The binding site on this BrnT family toxin poses a problem of mixed chemistry. Aromatic and aliphatic side chains lie among charged residues and backbone polar groups, spread over helices, strands and loops. A binder has to cover the nonpolar surface without leaving the polar groups short of partners.

Target sequence: MRIEYDPSKRQKTLDARGLDFESIVMMFDRFHLIRTDERKDYGEVRYIMLGLLDERPVICVWTPRGDAIRVISMRIADDDEREIYWRELDRSR

The starting binder is a nanobody (VHH) of 113 residues: DVQLVESGGGLVQPGGSLRLSCAASESISRLESMAWYRQGPGEQRELVAVIIFDGTALYADSVKGRFTISRDNAKNMVYLLMSNLRPEDTAVYYCNRNRRSPWGQGTQVTVSS

All structures and binding effects described here are computed, and none has been measured. Residues are numbered sequentially along each chain, not by an antibody numbering scheme. Replacements are always in the binder, and each variant is built on and compared with the current lead.

## Variant 1: R99G

R99G, in CDR3, is predicted to strengthen binding greatly. The arginine lay against target D29 and formed a salt bridge with it, whereas the glycine makes a backbone-to-backbone hydrogen bond with target F31. In CDR1, binder E32 also gains contact with target L33 and I34 and a hydrogen bond to the I34 backbone, while binder L58 loses target F28 and binder N98 no longer rests against target H32.

Removing the side chain probably lets the loop approach the target backbone, which appears to be worth more than the salt bridge. This variant becomes the current lead.

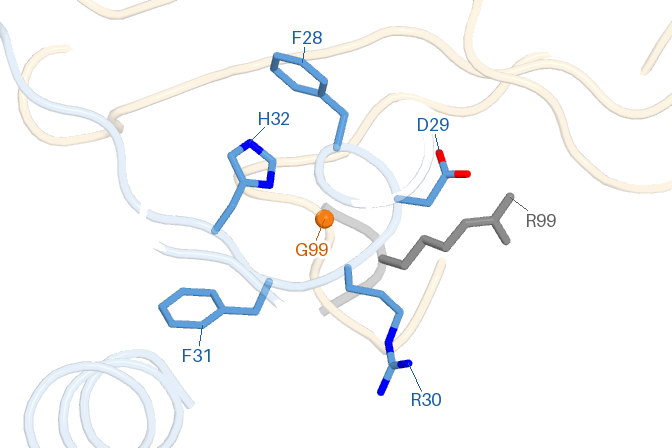
R99G beside target F28 through H32, with the old side chain in gray, the new one in orange and target residues in blue. Dashes in these pictures mark polar contacts in a single prediction; a bond that most other predictions lack is treated as absent in the text.

## Variant 2: V50Y/G99N

With V50Y/G99N, the modelled interface deteriorates. In CDR2, V50 touched target F28, and the tyrosine extends to target H32 and I34 as well, hydrogen bonding to H32. N99 exchanges the backbone bond with target F31 for one to the backbone of target D29, and binder N98 loses a hydrogen bond to H32. The added contacts bring no net benefit, but the cost cannot be assigned to either replacement.

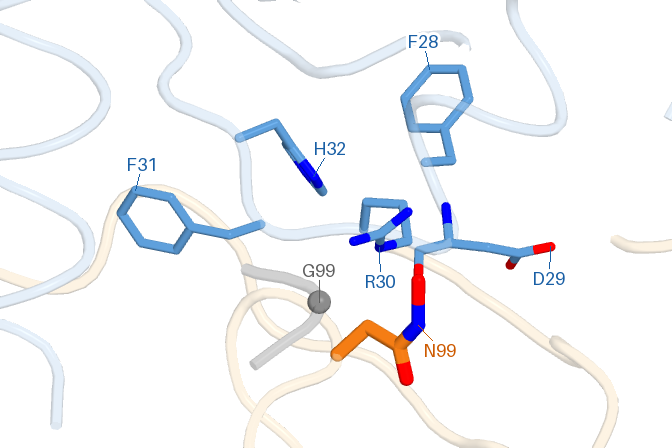
G99N with target F28, D29, R30, F31 and H32.

## Variant 3: D54N

Predicted affinity is lower for D54N. Both residues lie against target Y47 and hydrogen bond to it, and the only contact lost is a distant one, from binder R100 to the backbone of target L89. A carboxylate may accept the tyrosine's hydrogen bond more strongly than a neutral amide, but the local contacts do not explain the result.

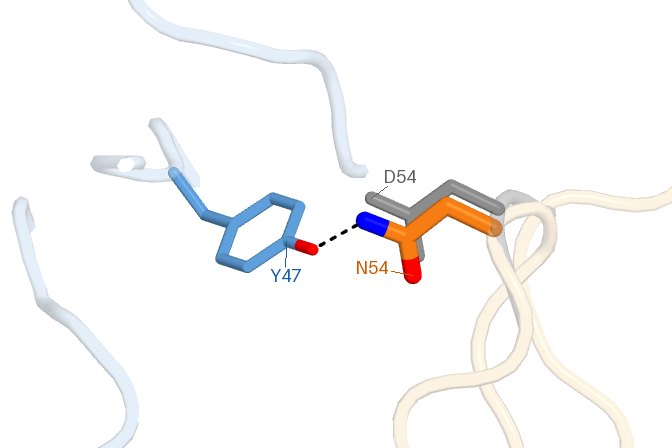
D54N next to target Y47.

## Variant 4: V50F

V50F is predicted to weaken binding. The phenylalanine keeps the contact with target F28 and adds target I34, while binder D1 loses contact with target R93. As with tyrosine, a ring here reaches more of the target without a better outcome, which suggests that the space suits a smaller side chain.

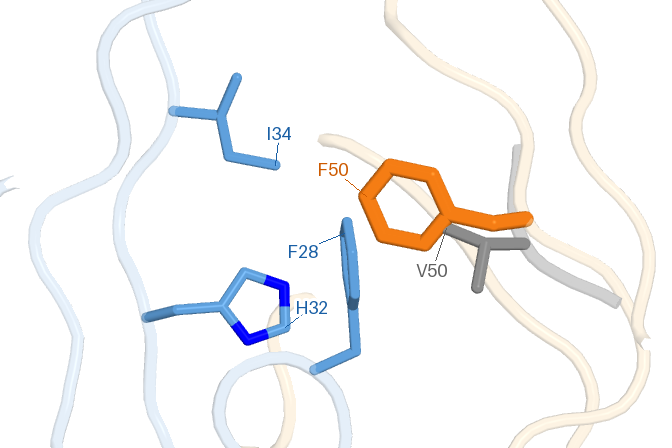
V50F among target F28, H32 and I34.

## Variant 5: N98G/G99S

The modelled interface deteriorates with N98G/G99S. N98 rested against target F31 and hydrogen bonded to target H32 through both side chain and backbone. G98 instead bonds to the F31 backbone, as G99 did before, and S99 bonds to the backbone of target D29. Binder L58 gains target M1 and F28, and binder R100 loses its bond to target L89. The loop seems to slip along the target and give up its hold on H32, though either replacement could be responsible.

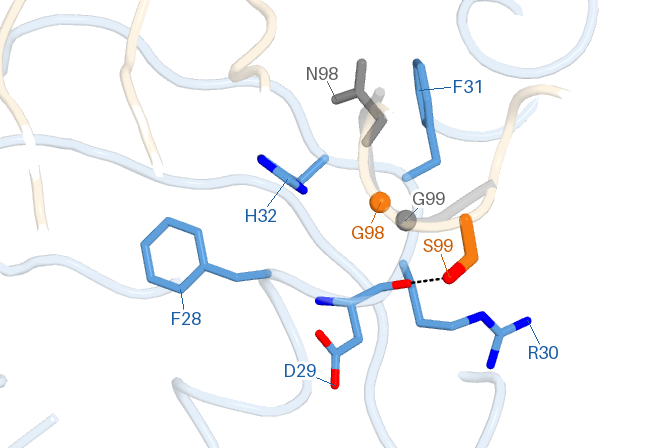
N98G/G99S near target F28 through H32, with the old binder laid onto the new pose.

## Variant 6: E32R/F53N

For E32R/F53N, predicted affinity is far lower. The binder can no longer be placed reliably, so its new contacts are unknown. E32 had touched target L33 and I34 and bonded to the I34 backbone, and F53 had covered target I34, R35 and Y47. Reversing a charge near R35 and removing an aromatic ring are both plausible causes.

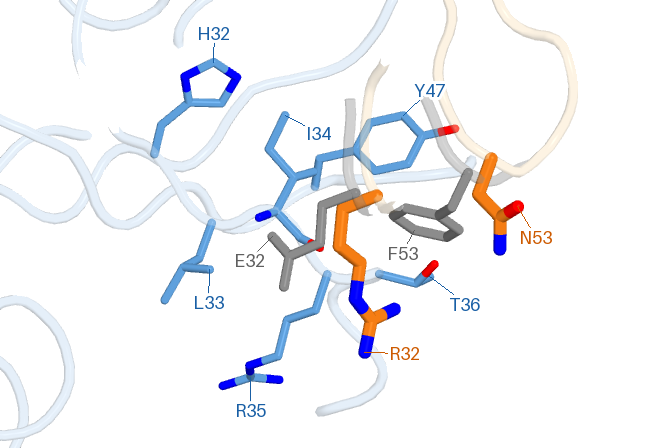
E32R/F53N with target H32 through T36 and Y47.

## Variant 7: I52T/Y59N

I52T/Y59N is predicted to weaken binding sharply. I52 lay against target Y47 and W62, while the threonine stays on Y47, adds a hydrogen bond to it and loses W62. Position 59 only grazes target M1, before and after. Binder T56 gains contact with Y47, but binder F53 loses target I34 and Y47, and G99 loses its bond with target F31. Poorer nonpolar coverage around position 52 is a likely explanation, although neither replacement is tested alone.

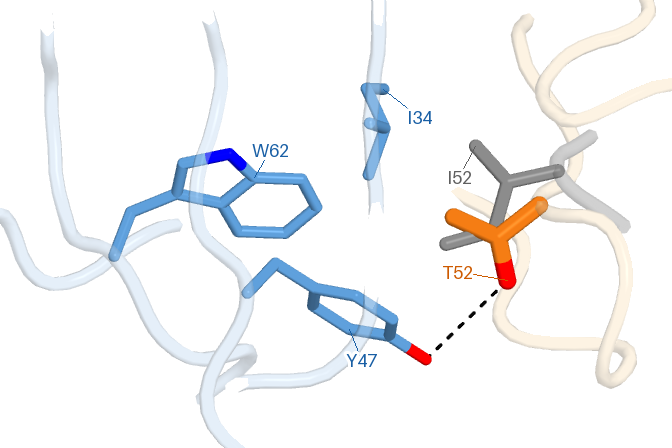
I52T beside target I34, Y47 and W62.

## Variant 8: E32D

The modelled interface improves with E32D. The aspartate keeps the contact with target I34 and the hydrogen bond to its backbone, but no longer touches target L33. A shorter, less flexible acid may make the same bond at a lower conformational cost. E32D is carried into the current lead.

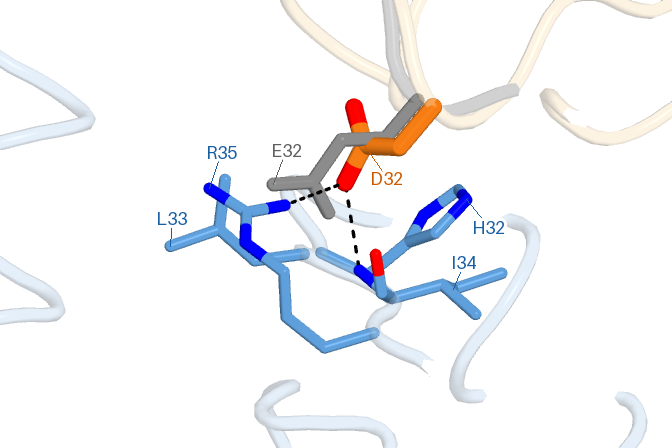
E32D alongside target H32, L33, I34 and R35.

## Variant 9: D32L

D32L gives much lower predicted affinity. Leucine cannot replace the aspartate's hydrogen bond to the target I34 backbone, and it touches target L33 instead. Binder S33 also stops resting against target H32, and G99 loses its bond with target F31. In this lead, a polar group at position 32 appears to help seat both CDR1 and CDR3.

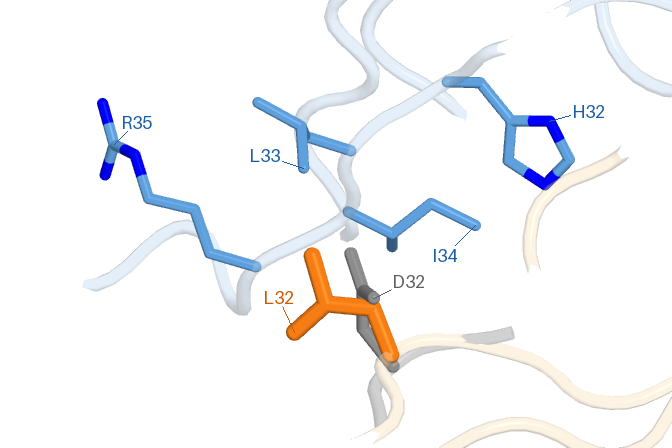
D32L with target H32 through R35.

## Variant 10: V50T

Binding is predicted to weaken with V50T. Threonine resembles valine in shape but has a hydroxyl in place of a methyl group, and it makes only marginal contact with target F28. Taken with the aromatic replacements, this suggests that position 50 needs to be both compact and nonpolar.

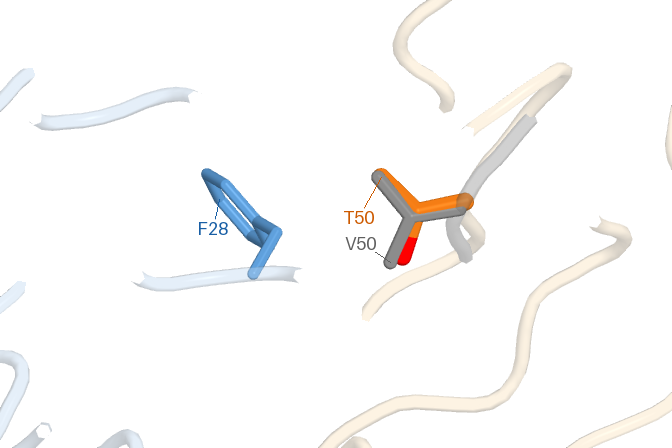
V50T facing target F28.

## Variant 11: Y59L

Y59L leaves predicted affinity essentially unchanged. Neither side chain does more than brush target M1. In the framework, binder Y37 gains a hydrogen bond to target D29 and binder L47 gains contact with M1, while binder D61 loses its bond to the M1 backbone. Position 59 seems to contribute little directly, and the current lead keeps its tyrosine.

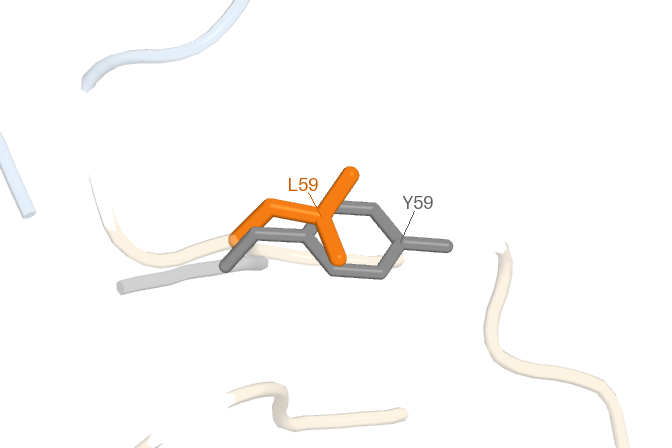
Y59L, with no target residue close enough to be drawn.

## Variant 12: G99S

With G99S alone, the modelled interface deteriorates severely. The serine bonds to the backbone of target D29 and touches target R30, but the backbone bond with target F31 disappears. Target H32 also loses its nonpolar contact with binder S33 and a hydrogen bond from binder N98.

Like arginine and asparagine, serine engages D29 instead of F31, so even a small side chain appears to displace the loop. The milder penalty of N98G/G99S, in an earlier lead, may reflect G98 taking over the F31 bond.

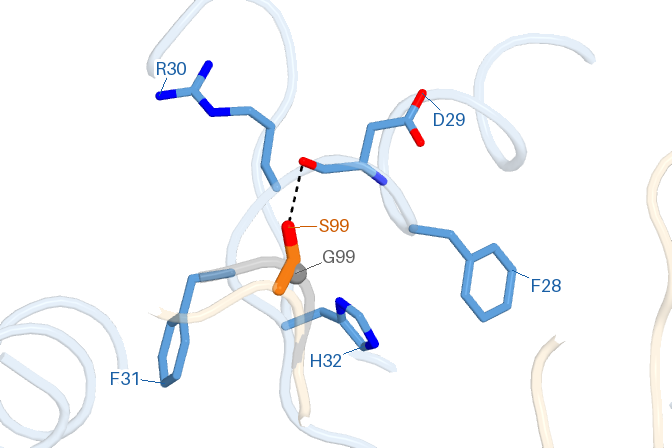
G99S beside target F28 through H32.

## Variant 13: S33T/R100L

Predicted affinity is higher for S33T/R100L. T33 touches and hydrogen bonds to target H32, just as the serine did. R100 lay against target S92 and bonded to its backbone, whereas the leucine gives up that bond and contacts both S92 and target F31, whose ring plausibly suits a nonpolar neighbour.

Elsewhere, binder L31 reaches target R35, binder Y37 bonds to target D29 and binder L47 meets target M1. Binder T56 loses target P64, and binder D32 loses its contacts with target I34, so these are evidently not essential in every setting. Both replacements enter the current lead.

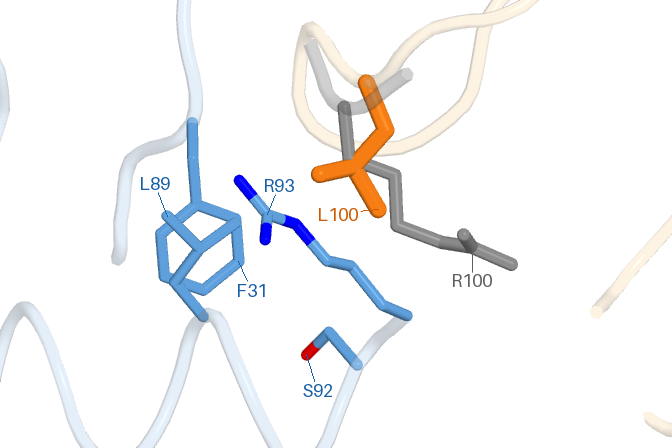
R100L with target F31, L89, S92 and R93.

## Variant 14: T33S

Reverting position 33 with T33S makes no appreciable difference to the modelled interface. Either residue lies against target H32 and hydrogen bonds to it. The extra methyl group therefore seems dispensable, which points to R100L as the source of the preceding gain. The current lead retains T33.

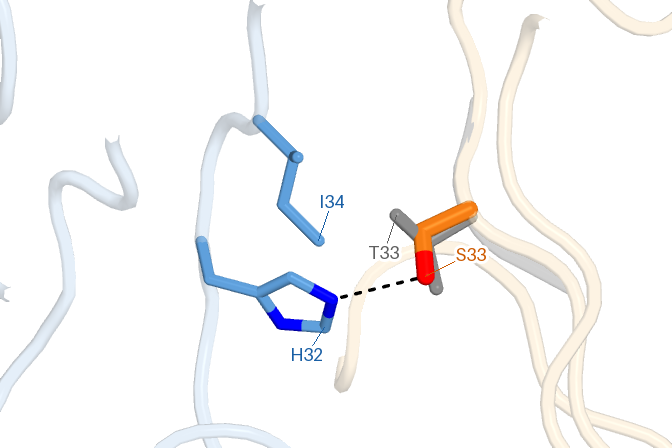
T33S near target H32 and I34.

## Variant 15: Y59W/N98T

Y59W/N98T is predicted to weaken binding greatly. W59, like the tyrosine, scarcely reaches target M1. N98 rested against target F31 and paired its backbone with that of target H32, and T98 reverses these roles, bonding to F31 and resting against H32. Binder L58 gains target F28, but binder L31 loses target R35, L47 loses M1, and Y37 loses its bond to the F28 backbone. A shifted CDR3 could account for this, but a contribution from the bulky tryptophan cannot be excluded.

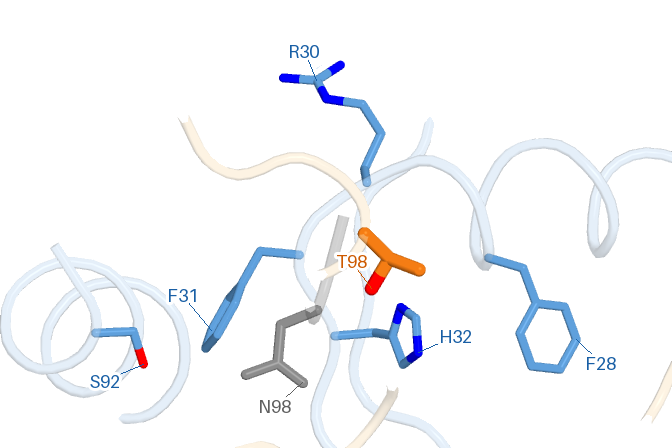
N98T with target F28, R30, F31, H32 and S92.

## Variant 16: F53L/G99P

Predicted affinity is far lower with F53L/G99P, and no dependable binding geometry emerges. F53 had covered target I34, R35, T36 and Y47, while G99 in this lead only skirted target F28 through H32. Leucine offers less surface than phenylalanine, and proline restricts the backbone and lacks an amide hydrogen. Either change could disrupt the fit.

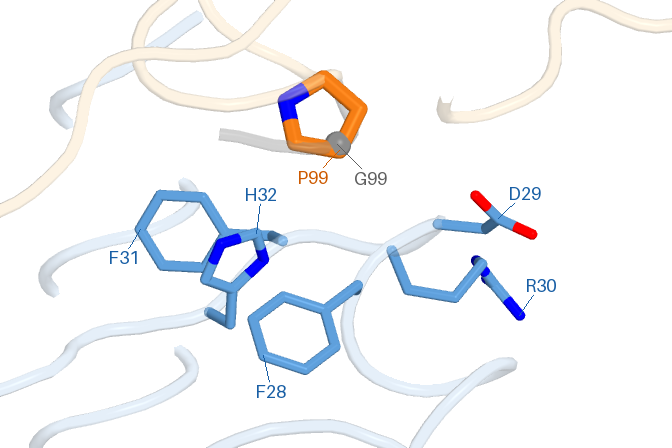
G99P beside target F28 through H32.

## Final design

The best design overall is variant 13, which carries E32D/S33T/R99G/R100L relative to the start: DVQLVESGGGLVQPGGSLRLSCAASESISRLDTMAWYRQGPGEQRELVAVIIFDGTALYADSVKGRFTISRDNAKNMVYLLMSNLRPEDTAVYYCNRNGLSPWGQGTQVTVSS

Its interface is modelled with confidence, and its predicted affinity is far higher than that of the starting nanobody.

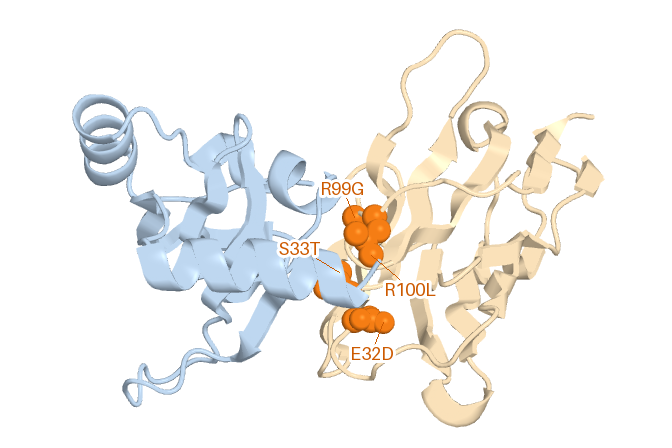
The whole final complex, with the target in pale blue, the binder in pale orange and the side chains that differ from the start as orange spheres.

## What the target wants from a binder

The predictions favor a CDR3 that lies close to target F31 and H32. Glycine at binder position 99 is the clearest preference, probably for the room and flexibility it provides. It is flanked by N98, which pairs with the H32 backbone, and by a nonpolar leucine at 100 against target F31 and S92. In CDR1, they favor a short acid at 32 and accept either serine or threonine at 33 as a partner for H32.

In CDR2, the favored residues are a compact, nonpolar valine at 50 against target F28 and aspartate at 54 against target Y47. I52 and F53 cover target I34 and Y47 and appear worth keeping, although they are only replaced in pairs with other positions. Binder L31, Y37, L47, T56, L58, D61, K64 and R97 complete the modelled interface but are never varied.

The predictions argue against a side chain at 99, leucine at 32, a ring or hydroxyl at 50, and a neutral amide at 54. On this target, an added contact or salt bridge appears to matter less than side chains that let the loops settle closely.